# Mutating a minibinder against a Photorhabdus fibronectin type-III domain-containing protein

The surface this binder covers is made mostly of loops, with a few strand residues alongside. It belongs to a fibronectin type-III domain-containing protein from Photorhabdus.

Target sequence: MAQIQINPNQATDIYNNGNILIPSYQPHLGIKNVGLAPVKVSSHWAPPFGDYTQYSVIEVPPGEVGILLPPPNLIYFFKVTATNLSGFLTAKIEMEVGTHNTPPWK

Starting binder, a 76-residue minibinder: MSAEEAARRPRREMRRLIRDLAEALRQVDAEEPPDSPEARRKRRVLRRIFLFLFRRYGRRDPRLFLREFRRALRAA

Predicted complex (target, then binder):
């Protein structure tokens, strides 16, 4: 399980899944904030020919674990972005992918 | 995971975060000029993080939390 570092005020995609022809159920994601910077984690979905729309968002404070719930329906394109909310601290997170029905780390 | 390991895990997490906080404070104190508006802003942010960690880890055993923080500040 690799640590993901995010520079101040930056965002990075931590999960991507998509198929233009065959939509799928998306998994729970577990995010553990192992650093001092608070992190926002947001999920986004898109149809085969369209822009991403935010589905859900959580904030994971230092030392906490957040679980991002998946959409209940089949999704063509799914993306999860982690954003470092600090202007000077580096964010550090650990991420685990569960299943559509089961969150990780539980 | 054993019950003993589960009980020790939050203390290891607390100590790691406290060490990182002490290091961040030392880095701000090493910046020049030391009394700049930017340095003061960073100290305010770090003070808020201290209070958050104290609320999360320190309410049940405040003396342990403060002892660990003091130890982390003394470390090189």

The binder's first helix runs past target K32, G35 and L36. Its second helix meets target F88 and L89, L36 again, and the stretch from P61 to E64. All structures and outcomes here are computed, not measured in an assay.

Each trial mutates the binder and compares the variant with the reference, meaning the best design so far. The first reference is the starting binder.

## Trial 1: K42E

True or false: the K42E variant and the reference are predicted to bind the target about equally?

False; the variant is predicted to bind far worse. Binder K42, in the second helix, rests against target F88, and with glutamate there the complex cannot be modelled reliably. Lysine can lay its hydrocarbon stem and positive tip against an aromatic ring, which a shorter, negative side chain probably does poorly.

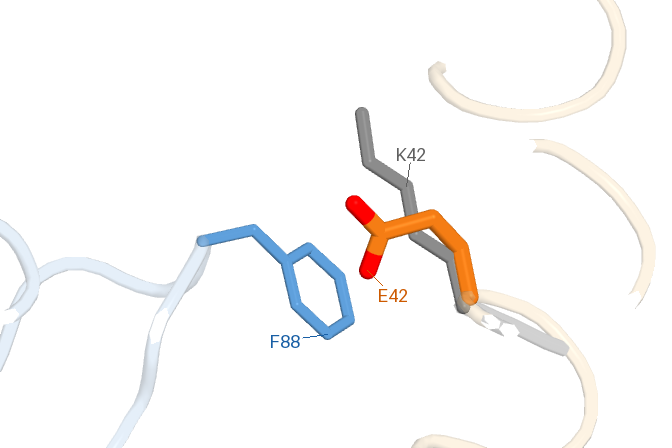
K42E beside target F88, with the variant laid onto the reference pose, the old side chain in gray, the new one in orange and the target in blue. Each close-up shows one of several predicted models, with close polar atoms joined by dashes; the text counts only contacts that most of the models share.

## Trial 2: R56D

Is the R56D variant expected to be a poorer binder than the reference?

Yes, it is predicted to be poorer. Binder R56, in the second helix, hydrogen-bonds to the backbone of target G63 and lies against E64. Aspartate loses both contacts and puts a negative charge near E64, so repulsion likely adds to the cost.

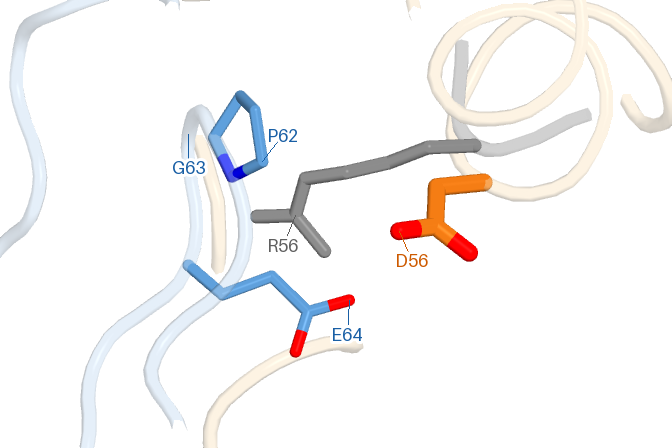
R56D with target P62, G63 and E64.

## Trial 3: L53A

Does the L53A variant gain or lose predicted affinity compared with the reference?

It loses a great deal of predicted affinity. Binder L53, in the second helix, only grazes target L36 and P62, yet the alanine variant has no dependable placement. Such light contacts do not explain the loss; leucine may also support the binder's own helix packing.

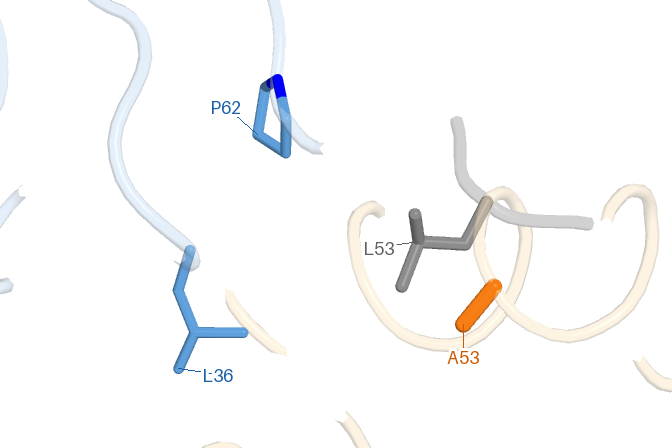
L53A with target L36 and P62.

## Trial 4: K42Y

Does K42Y improve predicted binding?

No, predicted binding is far worse. Tyrosine might seem a natural partner for target F88, but the lysine contact gives way to an uncertain complex. A rigid ring may not fit where a flexible chain does.

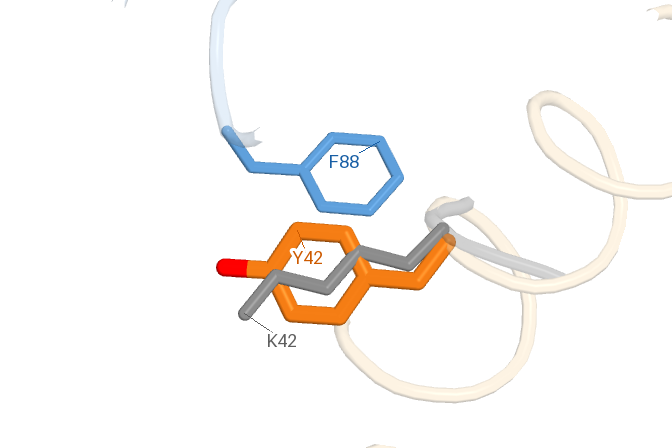
K42Y beside target F88, with the variant laid onto the reference pose.

## Trial 5: L46I

True or false: the L46I variant and the reference have about the same predicted affinity?

False; the variant's predicted affinity is far lower. Binder L46, in the second helix, sits against target F88 and L89, whereas isoleucine leaves the binding mode unresolved. The two are equally large and similarly hydrophobic, which points to shape: isoleucine branches closer to the backbone.

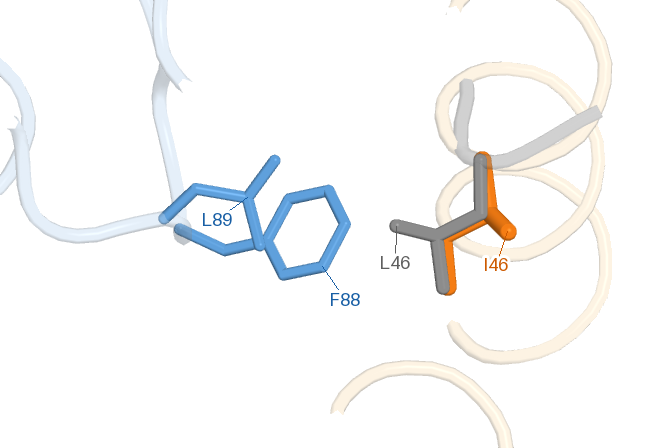
L46I with target F88 and L89.

## Trial 6: R9K

Is the R9K variant predicted to be a poorer binder than the reference?

No, it is modelled as an equivalent binder. Position 9, in the first helix, holds a positive charge near target K32 with either side chain, so the like-charge pairing remains.

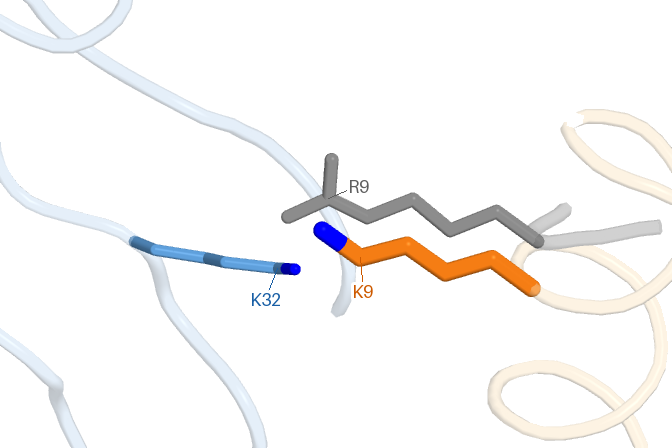
R9K beside target K32.

## Trial 7: L17Y

Compared with the reference, does L17Y gain or lose computed affinity?

It loses computed affinity. Binder L17, in the first helix, lies over target G35. Tyrosine reaches further, touching target V34, G35 and L36 and hydrogen-bonding to the backbones of N33 and G63. Elsewhere, however, binder L21 loses contact with target L36, binder F52 with target P61, and binder R56 with target E64. The larger ring seems to gain its contacts by unseating other parts of the binder.

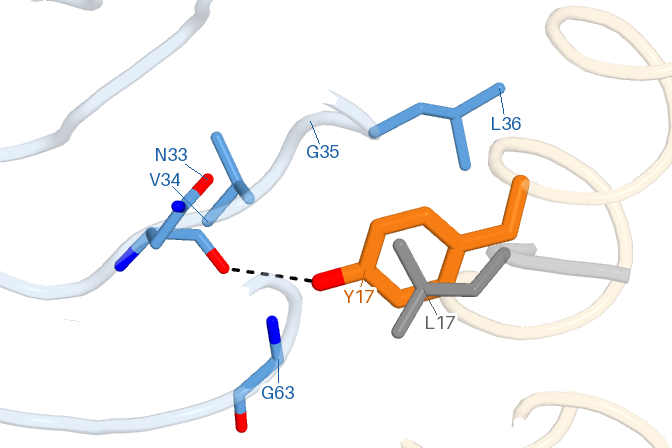
L17Y with target N33, V34, G35, L36 and G63.

## Trial 8: L17A

Does L17A make the binder bind better in the prediction?

No, it is predicted to bind far worse, and no trustworthy arrangement emerges. Target G35 has no side chain, so the binder must supply the bulk to meet it. Alanine probably falls short of the surface that leucine covers.

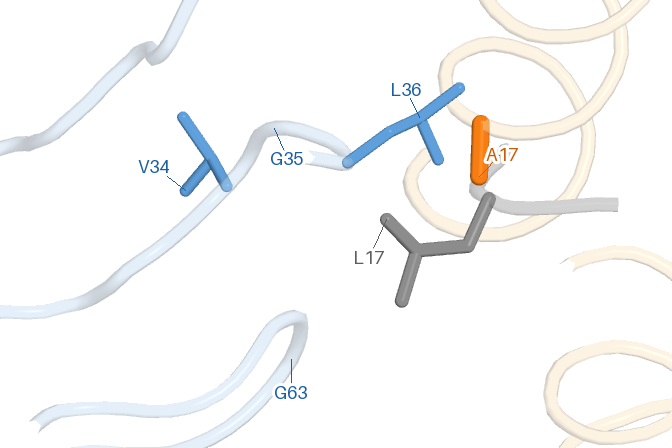
L17A with target V34, G35, L36 and G63.

## Trial 9: L53F

True or false: the L53F variant and the reference are expected to bind about equally?

False; the variant is expected to bind worse. Phenylalanine turns leucine's light touch on target L36 and P62 into full contact, but binder F52 leaves target P62 and binder R56 stops lying against target E64. With alanine also unfavorable, this position appears to suit an intermediate size.

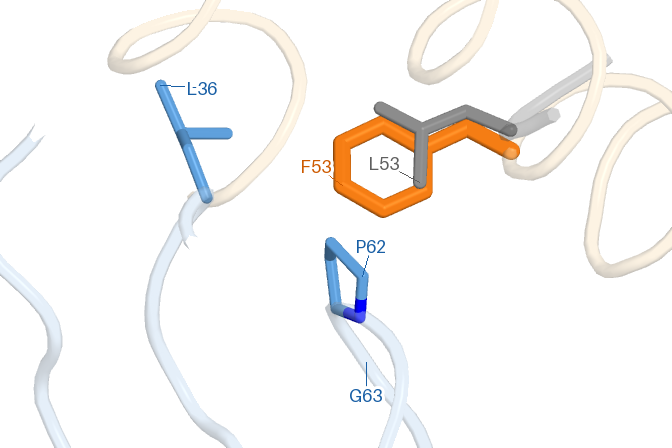
L53F with target L36, P62 and G63.

## Trial 10: L46E

Is the L46E variant modelled as a poorer binder than the reference?

Yes, it is modelled as far poorer, with no settled position on the target. Glutamate brings a charge to the place where leucine meets target F88 and L89. Burying it there would likely be costly, and it also lacks leucine's shape.

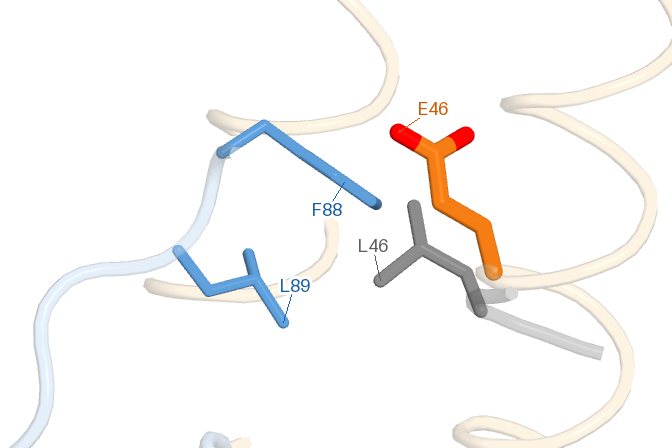
L46E with target F88 and L89.

## Trial 11: K42H

Does the K42H variant gain or lose predicted affinity against the reference?

Its predicted affinity falls steeply, and the complex is again uncertain. Histidine is short and mostly uncharged at neutral pH. Like glutamate and tyrosine, it lacks the long, flexible, positive chain that lysine offers target F88, though these trials cannot separate charge from shape.

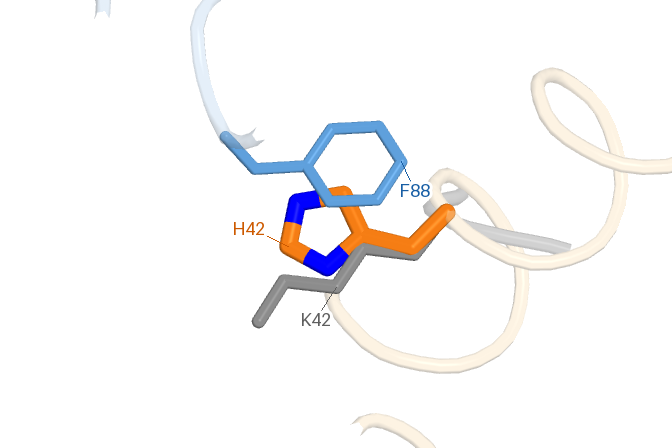
K42H beside target F88.

## Trial 12: L17V

Does L17V raise predicted binding?

No, predicted binding drops sharply, and the binder cannot be placed with assurance. Valine is hydrophobic but shorter than leucine, and may not reach target G35. Together with alanine and tyrosine, it suggests a narrow range of acceptable sizes.

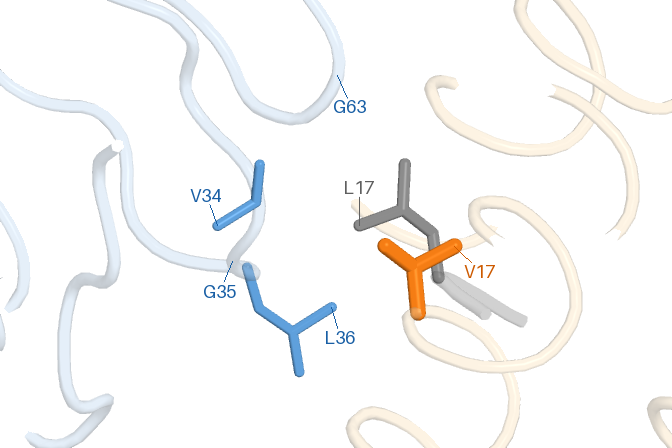
L17V with target V34, G35, L36 and G63.

## Trial 13: V45E

True or false: the V45E variant and the reference are predicted to bind about equally?

False; the variant is predicted to bind better. Binder V45, in the second helix, touches target F88. Glutamate keeps that contact and adds a hydrogen bond to target S86. Its stem can lie by the ring while its carboxylate reaches a polar partner, which plausibly explains the gain. The V45E variant becomes the reference.

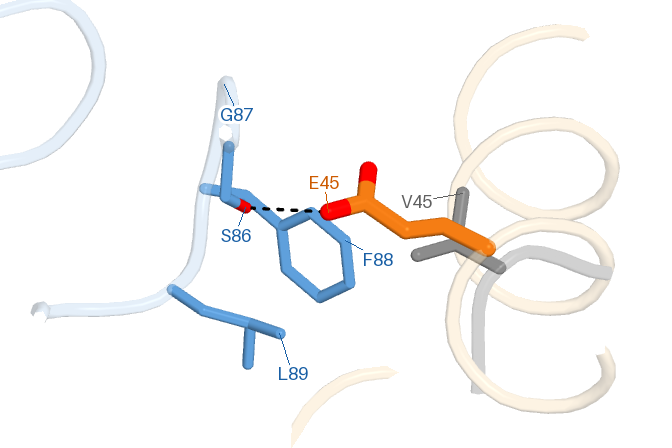
V45E with target S86, G87, F88 and L89.

## Trial 14: L46R

Is the L46R variant expected to be a poorer binder than the new reference?

Yes, it is expected to be far poorer. Replacing the leucine that meets target F88 and L89 again leaves no reliable complex. Both charges and even isoleucine fare badly, so this spot seems to need leucine's shape as well as its hydrophobicity.

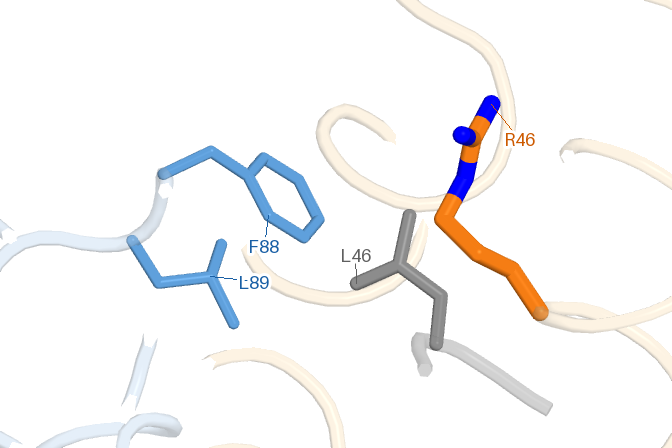
L46R with target F88 and L89, with the variant laid onto the reference pose.

## Trial 15: R41H

Does R41H gain or lose computed affinity compared with the reference?

Neither; computed affinity is about the same. Binder R41, in the second helix, just brushes target F88, and histidine makes no consistent target contact. That light touch appears dispensable. The reference keeps R41.

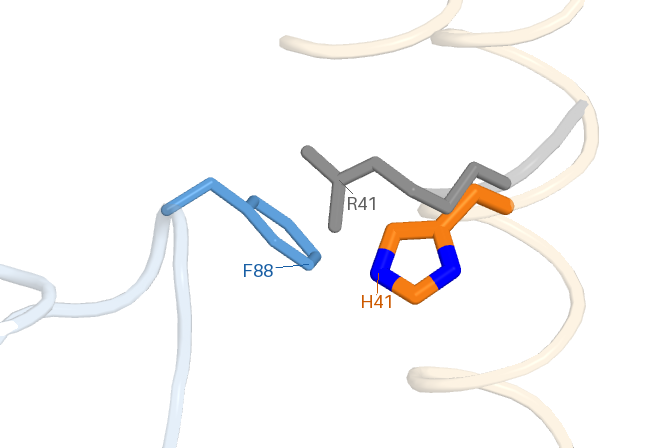
R41H near target F88.

## Trial 16: D20H

Does D20H strengthen predicted binding?

No, predicted binding is far weaker. Position 20, in the first helix, touches target L36 as either aspartate or histidine, and binder E45 even gains close contact with target S86. The contacts do not account for this result.

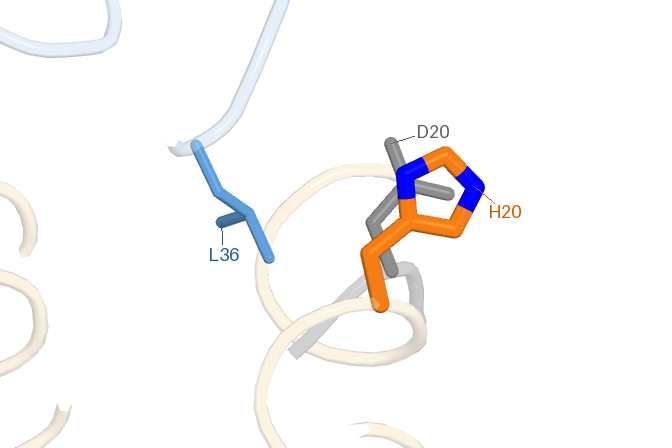
D20H beside target L36.

## Trial 17: E45K

True or false: the E45K variant and the reference have about equal predicted affinity?

False; the variant's predicted affinity is far lower. Lysine still touches target F88 but loses the hydrogen bond to S86. All three residues tried here reach the ring, so glutamate's advantage probably comes from its carboxylate. Lysine's positive charge may also sit badly beside binder R41 and K42.

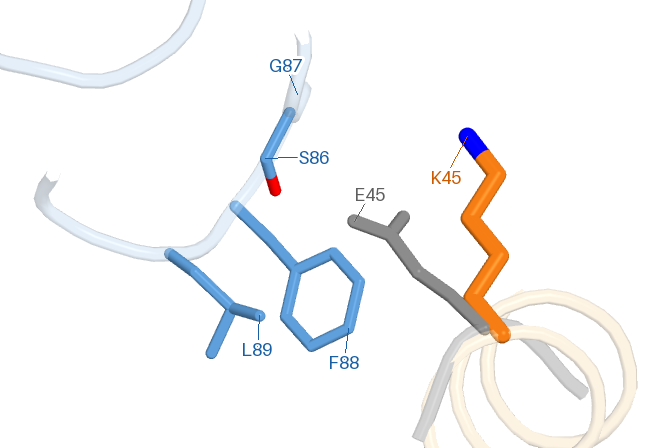
E45K with target S86, G87, F88 and L89.

## Trial 18: R16V

Is the R16V variant predicted to be a poorer binder than the reference?

No, it is predicted to be about equivalent. Binder R16, in the first helix, lies against target V34 and hydrogen-bonds to its backbone, while valine has no lasting contact with the target. A modelled hydrogen bond can evidently contribute little. The reference keeps R16.

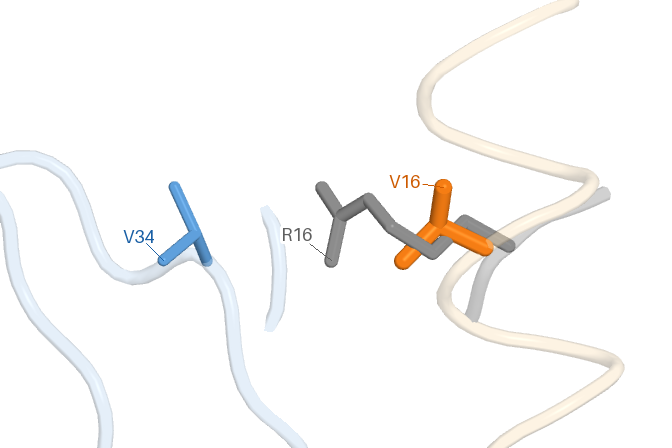
R16V near target V34.

## Trial 19: F52H

Does the F52H variant gain or lose predicted affinity compared with the reference?

It gains predicted affinity. Binder F52, in the second helix, covers target P61, P62 and E64. Histidine keeps these contacts and adds a hydrogen bond to the P62 backbone, while binder R56 gains a salt bridge with target E64. A smaller, polar ring seems to suit this mix of prolines, backbone and charge. The variant becomes the reference.

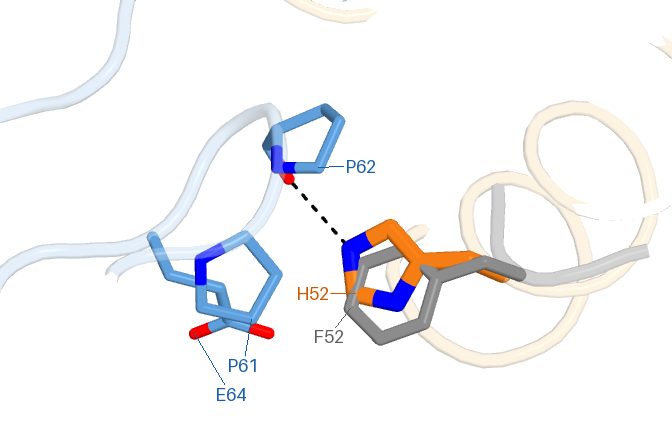
F52H with target P61, P62 and E64.

## The best design

The best design is V45E/F52H. It is predicted to bind far better than the starting binder, and its interface is modelled with confidence.

Final sequence: MSAEEAARRPRREMRRLIRDLAEALRQVDAEEPPDSPEARRKRRELRRIFLHLFRRYGRRDPRLFLREFRRALRAA

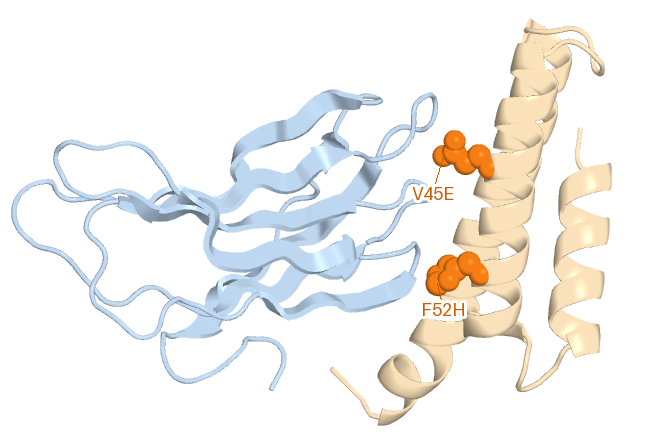
The whole final complex, with the target in pale blue, the binder in pale orange and the V45E/F52H side chains as orange spheres.

## What this target wants from a binder

The predictions favor a closely fitted hydrophobic center, with leucine at binder position 17 over target G35, at 46 against target F88 and L89, and at 53 near target L36 and P62. They also favor keeping binder K42 against target F88 and, for unclear reasons, binder D20 by target L36. Binder L21 and I49 touch target L36, and binder E13 forms a salt bridge with target K32, but these go untested.

Around that center, the predictions favor polar side chains that keep existing contacts while adding hydrogen bonds or salt bridges: binder E45 toward target S86, binder H52 toward the target P62 backbone, and binder R56 toward target G63 and E64. Binder positions 9, 16 and 41 each tolerate the one substitution tried.

The predictions disfavor resizing or reshaping the central leucines, a charge at binder position 46, lysine at 45 and aspartate at 56. They also weigh against bulky rings at 17 and 53, whose extra contacts come with losses elsewhere in the interface.